# Reviewing a minibinder interface with an actinomycete acyl carrier protein

Target, an acyl carrier protein from Actinomycetes: MERTGIIEHIRRSLTVALDREVTGLRETTALYEELGLDSAGTLELLLVLEDTLGFEVDPEELETEVFRTAGSLADYVAGHLVTTVDAGATA

Starting minibinder, 91 residues: SAEEAIRAIIEFYMEKRKEGMSPDEIFSKIFKEFKKEEAEKGDEEEERKVAQEIEDSIKKELKKAEEAGDEEAKRAARVAYISWTLFLLIN

Folding the sequences together gives this model.
């Protein structure tokens, strides 16, 4: 899955987690400062990502940098999609 | 026993989530109870140790559920672990 597709999945998941429409998400969008995400919303976001993308979040890998921006979260997600999906199939 | 204490933490968390309590509130209560004895000393290092003990307790419950093949318990422990990690990152 391409990076822009991951960002779009994050945007859709944020809509669920925040219970409001999220538009114009950029890689530089600060999740906590710009979108007002809190720990409850972050949990919901991760669970939605697990269900829709089919990977398991590793809590030991969760650090402040992972959630700094949409781009940072996309990097984390991309790393797990490689292990969950047959990574060679689309390349 | 230690097993019963670990299970009690997970059960308390899951019960309060069903009642609509946010993860932040739940872990604030759990952490406050653990640090009540240590807070009398005013020791921030002991607060970090309490946080680690909570994390270790959740990890033990997760491993126990994996060994038992209990997928529902595994999911509950994973949700608790992720919630705890996010609580520490954000609060």
């Amino acid at each position: 899955m391409e990076r822009t597709g991951i960002i779009e999945h994050i945007r859709r998941s944020l809509t669920v987690a925040l219970d409001r429409e999220v538009t114009g998400l950029r890689e530089t969008t600060a999740l906590y400062e710009e979108l007002g995400l809190d720990s409850a919303g972050t949990l919901e976001l991760l669970l939605v990502l697990e269900d829709t993308l089919g990977f398991e979040v590793d809590p030991e890998e969760l650090e402040t940098e992972v959630f700094r921006t949409a781009g940072s979260l996309a990097d984390y997600v991309a790393g797990h999609l490689v292990t969950t999906v047959d990574a060679g199939a689309t390349a | 026993s230690a097993e019963e204490a670990i299970r009690a933490i997970i059960e308390f968390y899951m019960e309060k989530r069903k009642e609509g309590m946010s993860p932040d509130e739940i872990f604030s209560k759990i952490f406050k109870e653990f640090k009540k004895e240590e807070a009398e000393k005013g020791d921030e290092e002991e607060e970090r140790k309490v946080a680690q003990e909570i994390e270790d307790s959740i990890k033990k419950e997760l491993k126990k559920a994996e060994e038992a093949g209990d997928e529902e318990a595994k999911r509950a422990a994973r949700v608790a672990y992720i919630s705890w990690t996010l609580f520490l990152l954000i609060n």

The site is a mostly helical surface where the target's hydrophobic Leu43, Leu46, Leu47, Val57, Pro59, Leu62 and Phe67 lie alongside Ser39 and the acidic Glu44, Glu50, Glu56 and Glu60. The binder meets it mainly through helices 2 and 4.

Every structure and change in binding described here is predicted, not measured. Each variant is built on the running best, initially the starting design, and compared with it.

## Helix 2 and the end of helix 4

The first variant mutates binder aspartate 24 to glycine, in helix 2, and predicted affinity increases. Asp24 hydrogen-bonds to target Ser39, whereas Gly24 bonds through its backbone to target Glu44, which binder Ser22 now also reaches. Binder Pro23 shifts from target Ala40 to Leu47. Removing an acidic side chain probably lets the helix settle beside Glu44. This becomes the running best.

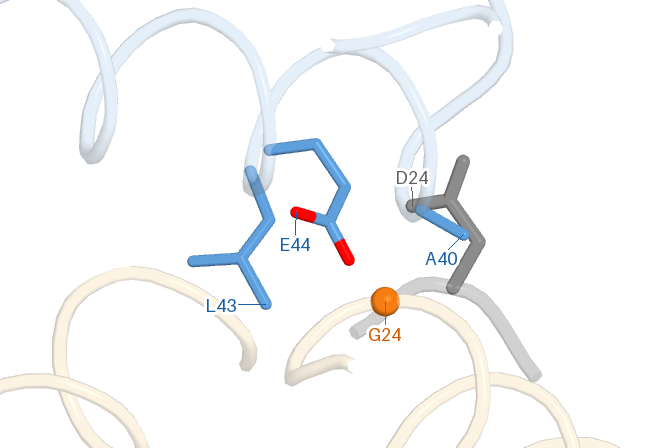
Aspartate 24 to glycine near target Ala40, Leu43 and Glu44, with the old binder overlaid on the new pose (old side chain gray, new orange, target blue). Throughout, dashed lines are the polar contacts of just the one model drawn; some don't hold up in repeat predictions, and the text doesn't count them.

Changing phenylalanine 87 to aspartate and leucine 89 to aspartate, late in helix 4, is predicted to destabilize the complex. Asp87 gains a hydrogen bond to target Ser39, while position 89 trades packing against target Leu62 and Glu63 for a backbone bond to Thr64. The new bonds apparently cannot repay lost packing and added negative charge.

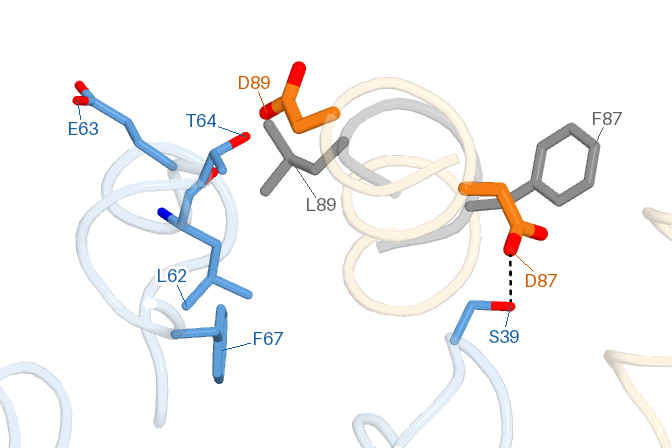
Leucine 89 to aspartate and phenylalanine 87 to aspartate, with target Ser39, Leu62, Glu63 and Thr64.

With glycine 24 to aspartate and threonine 85 to isoleucine, predicted affinity decreases. Ile85, in helix 4, touches target Pro59 and Leu62 just as threonine does, but helix 2 reverts to its starting contacts and loses its bonds to target Glu44. The reversal is the likelier cause, although Ile85 is not tested alone.

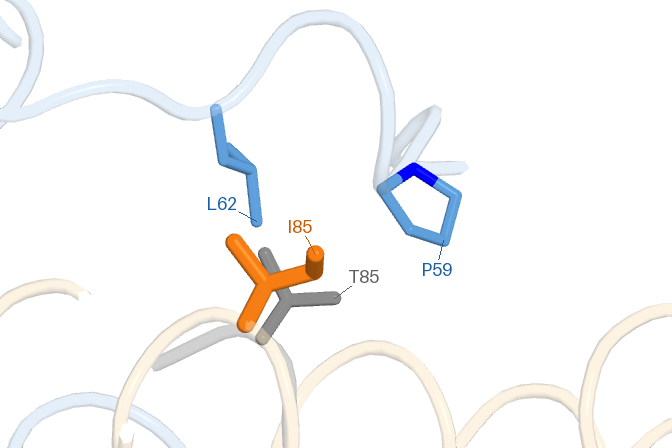
Threonine 85 to isoleucine beside target Pro59 and Leu62.

## The face of helix 4

Mutating isoleucine 82 to arginine lowers predicted affinity sharply. Ile82 rests against target Leu43, Val57 and Pro59, a nonpolar patch that would presumably accommodate a long, charged side chain poorly. The variant cannot be placed reliably on the target, so its contacts are unknown.

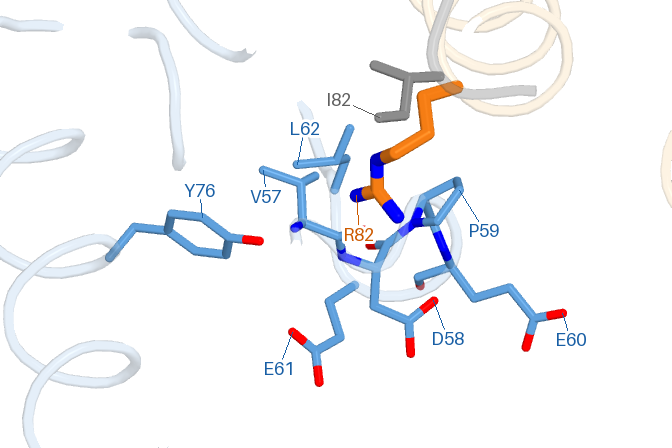
Isoleucine 82 to arginine, overlaid on the earlier design's pose near target Val57, Pro59 and Leu62.

Pairing arginine 78 to glutamine with leucine 86 to isoleucine leaves predicted affinity about the same. Gln78 gives up a salt bridge to target Glu50 and a bond to the Val57 backbone, and only grazes Glu56. Ile86 keeps target Thr42, Leu43 and Leu46, exchanging Phe67 for Ser39. The contacts do not explain why these losses cost so little. Neither mutation is kept.

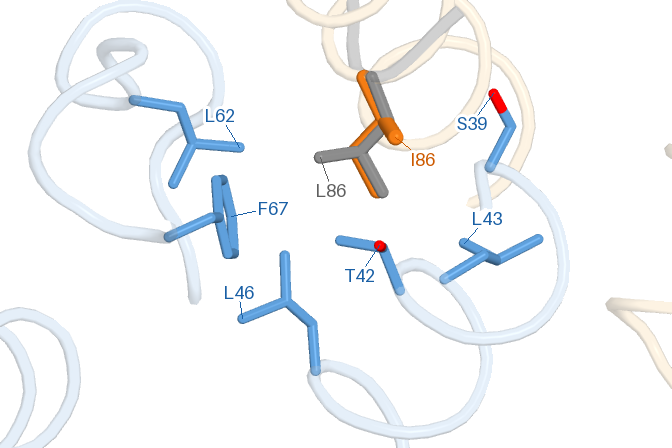
Leucine 86 to isoleucine among target Ser39, Thr42, Leu43, Leu46 and Phe67.

Tyrosine 81 to glutamate, together with asparagine 91 to tyrosine at the binder's C terminus, is predicted to destabilize the complex. Glu81 still touches target Pro59 but loses the hydrogen bond to Glu60, which may now repel it. Tyr91 makes no lasting contact where asparagine brushed target Ser39, and binder Arg75 loses a salt bridge to target Asp51.

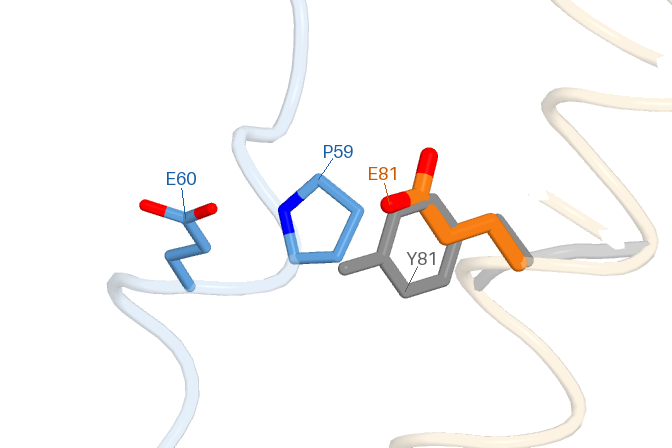
Tyrosine 81 to glutamate beside target Pro59 and Glu60.

A variant carrying isoleucine 82 to leucine and phenylalanine 87 to tyrosine shows essentially no change in predicted affinity. Leu82 retains target Val57 and Pro59 while losing Leu43, and either ring at 87 only skims target Ser39. Similar size and chemistry seem sufficient here. The running best stays as it is.

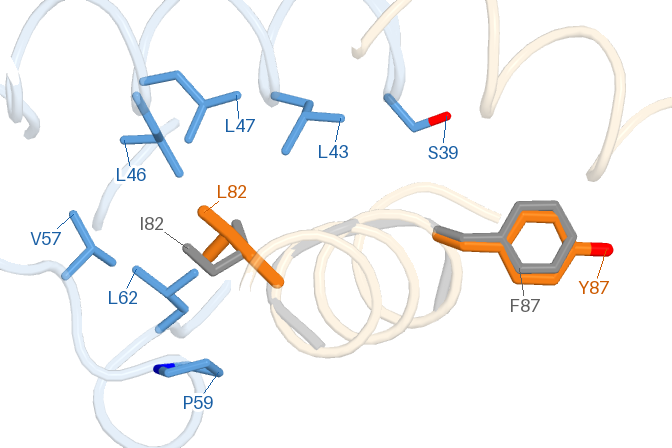
Isoleucine 82 to leucine and phenylalanine 87 to tyrosine, with target Ser39, Leu43, Val57 and Pro59.

Threonine 85 to tryptophan, on its own, decreases predicted affinity. The ring keeps target Pro59 but meets Glu60 in place of Leu62. Although binder Phe31 and Leu89 gain contacts, tryptophan may be too bulky for the space threonine fills beside target Leu62.

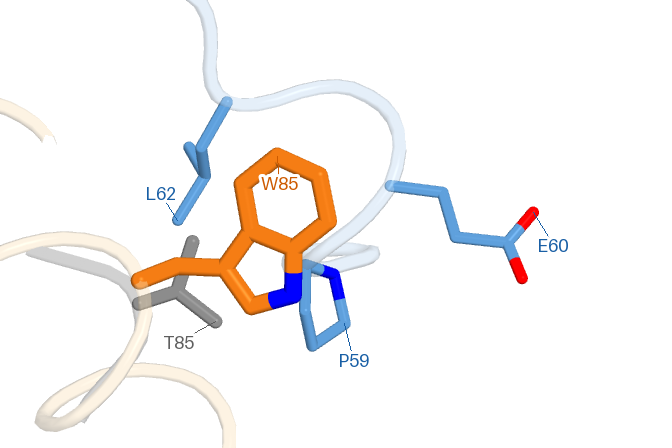
Threonine 85 to tryptophan near target Pro59, Glu60 and Leu62.

## Around target Leu43 and Ser39

Combining isoleucine 6 to alanine in helix 1 with serine 83 to glycine in helix 4 is predicted to stabilize the complex. Position 6 has no lasting target contact either way, and Gly83 nearly loses serine's contact with target Leu43. Binder Phe31 gains packing against target Ser39 and Ala40, and binder Arg78 a salt bridge to target Glu56, while binder Ser22, Lys59 and Arg75 lose polar contacts. The smaller residues may let the binder reseat, but neither can be credited alone. Both are carried forward.

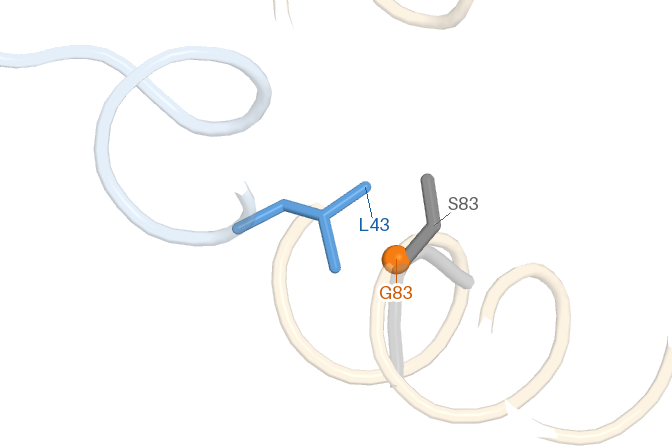
Serine 83 to glycine beside target Leu43.

In helix 2, glycine 24 to phenylalanine plus phenylalanine 27 to methionine reduces predicted affinity. Phe24 lies against target Ala40, Gly41 and Glu44 but lacks glycine's backbone bond to Glu44, while Met27 preserves the contact with target Leu43. Bulk at 24 may hold the backbone away, though losing the ring at 27 could also matter.

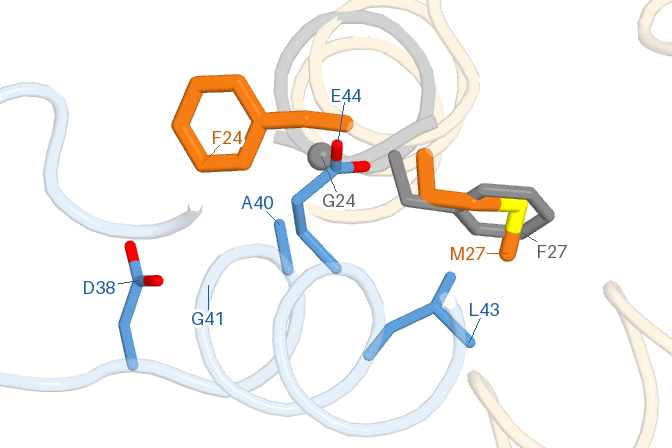
Glycine 24 to phenylalanine and phenylalanine 27 to methionine, with target Ala40, Gly41, Leu43 and Glu44.

Leucine 86 to lysine with phenylalanine 87 to arginine is predicted to destabilize the complex greatly. Leu86 nestles among target Thr42, Leu43, Leu46, Leu62 and Phe67, of which lysine keeps only Thr42. Arg87 finds no stable partner, and binder Phe31, Thr85 and Leu89 lose some packing. Even on an acidic target, positive charge seems a poor fit for this hydrophobic pocket.

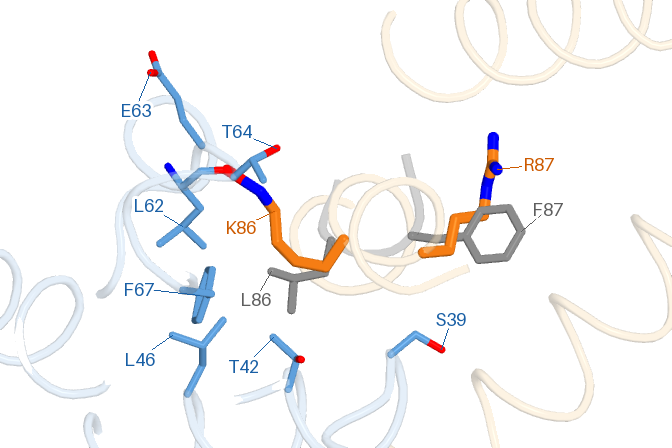
Leucine 86 to lysine and phenylalanine 87 to arginine, with target Ser39, Thr42, Leu46, Leu62 and Phe67.

After isoleucine 82 to glutamate and isoleucine 90 to glutamate, predicted affinity falls. Glu82 keeps target Val57, loses Leu43 and Pro59, and sits near the like charge of Glu50. Glu90 replaces packing against target Tyr32 and Ser39 with hydrogen bonds to Ser39. Repulsion and lost nonpolar contact probably outweigh those bonds.

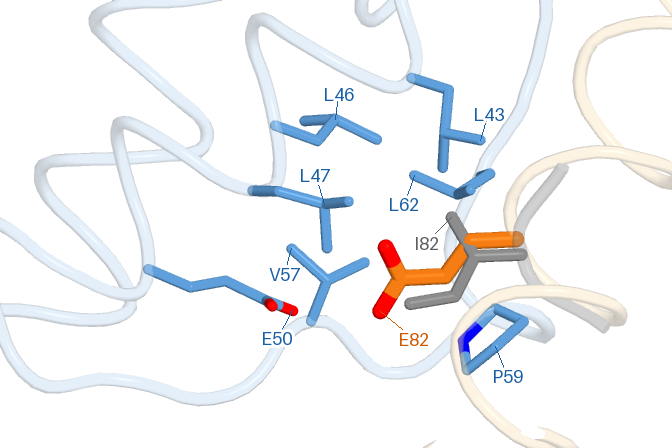
Isoleucine 82 to glutamate near target Leu43, Glu50, Val57 and Pro59.

## Helix 3 and its preceding loop

Mutating binder aspartate 43 to glycine in the loop and glutamate 55 to leucine in helix 3 increases predicted affinity. Neither position holds a target contact before or after, although binder Lys59 regains its salt bridge to target Glu60. The effect is presumably indirect, perhaps through the binder's fold or its reduced negative charge. Both mutations join the running best.

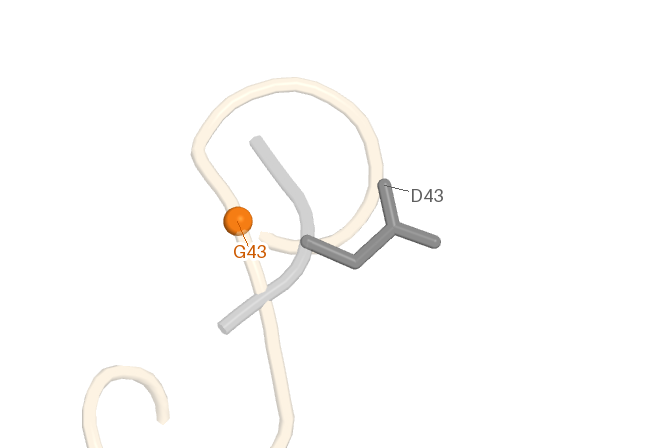
Binder aspartate 43 to glycine, with no target residue close enough to draw.

Binder glutamate 44 to lysine, in helix 3, makes no appreciable difference to predicted affinity. Neither side chain engages the target, which suggests that removing negative charge does not help everywhere. The mutation is left behind.

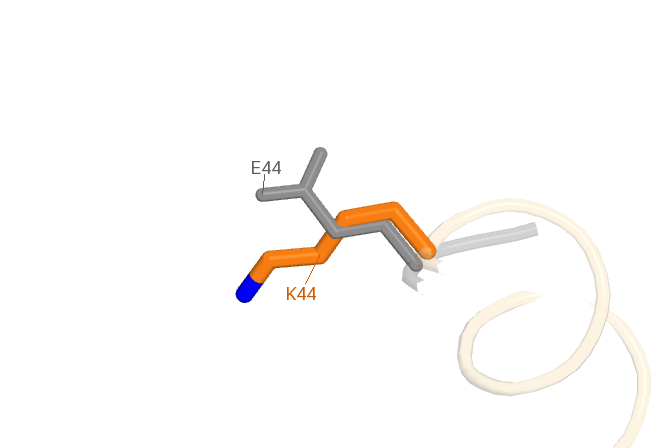
Binder glutamate 44 to lysine, with no target residue in drawing range.

## The surface from target Ser39 to Phe67

Phenylalanine 27 to asparagine combined with leucine 86 to methionine brings a large decrease in predicted affinity. Asn27 still meets target Leu43, but with a small polar group, and Met86 keeps target Thr42 and Phe67 while losing Leu43, Leu46 and Leu62. Binder Phe31 and Asn91 also lose contacts. Poorer hydrophobic packing at either mutated position could be responsible.

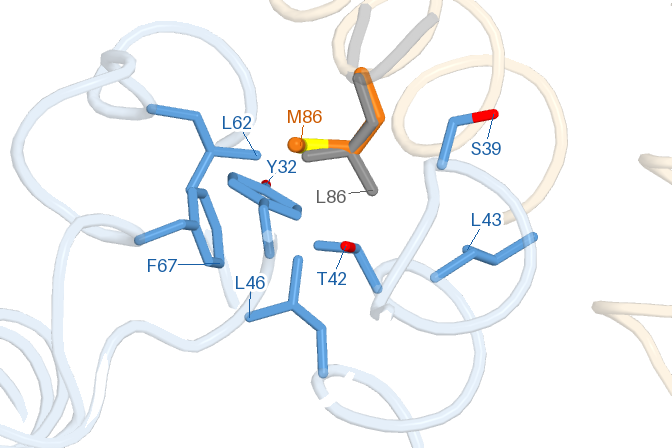
Leucine 86 to methionine among target Thr42, Leu43, Leu46, Leu62 and Phe67.

Together, isoleucine 82 to glycine and leucine 86 to phenylalanine are predicted to destabilize the complex severely. Phe86 retains all of leucine's partners and adds target Ser39, whereas Gly82 loses target Val57 and scarcely reaches Leu43 and Pro59. A cavity at 82 is a plausible cause, though crowding by Phe86 cannot be excluded.

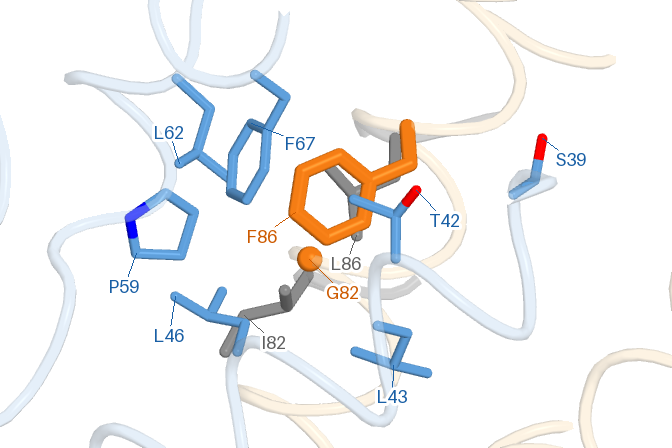
Leucine 86 to phenylalanine and isoleucine 82 to glycine, with target Leu43, Leu46, Pro59 and Phe67.

With phenylalanine 87 to tyrosine alone, predicted affinity holds about level. Both rings make only glancing contact with target Ser39, so the hydroxyl appears to add little. The mutation is not retained.

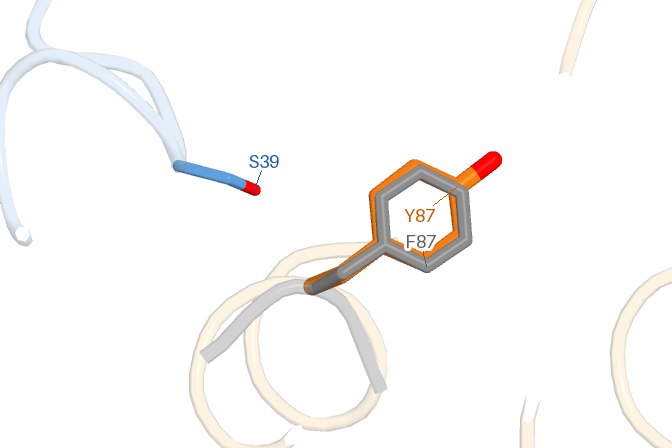
Phenylalanine 87 to tyrosine beside target Ser39.

## The whole interface

The overall best design carries isoleucine 6 to alanine, aspartate 24 to glycine, aspartate 43 to glycine, glutamate 55 to leucine and serine 83 to glycine. Its predicted affinity is far higher than the starting design's, and its interface is modelled with confidence.

Final sequence: SAEEAARAIIEFYMEKRKEGMSPGEIFSKIFKEFKKEEAEKGGEEEERKVAQEILDSIKKELKKAEEAGDEEAKRAARVAYIGWTLFLLIN

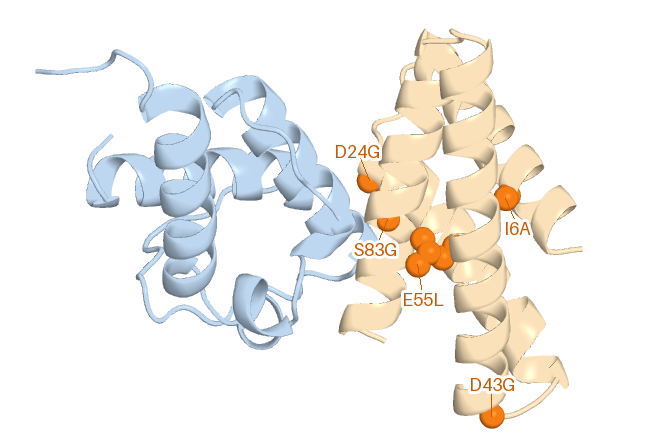
The final complex, with the target pale blue, the binder pale orange and side chains that differ from the start as orange spheres.

The predictions favor a hydrophobic face on binder helix 4: isoleucine or leucine at 82 against target Val57 and Pro59, and leucine, or perhaps isoleucine, at 86 against target Leu43 and Leu46. Binder Leu89 and Ile90 extend this face, with a modestly sized residue at 85. In helix 2, they favor glycine at 24, its backbone bonded to target Glu44, with Phe27 covering target Leu43. Binder Lys59 and Tyr81 pair with target Glu60, while binder Arg78 appears replaceable and position 87 accepts phenylalanine or tyrosine. The gains from binder Ala6 with Gly83, and Gly43 with Leu55, are supported only as pairs.

The predictions disfavor aspartate at binder position 24, arginine at 82 and tryptophan at 85. Paired mutations also warn, less specifically, against bulk at 24, glycine or glutamate at 82, lysine or methionine at 86, and acidic residues along helix 4, even where they add hydrogen bonds.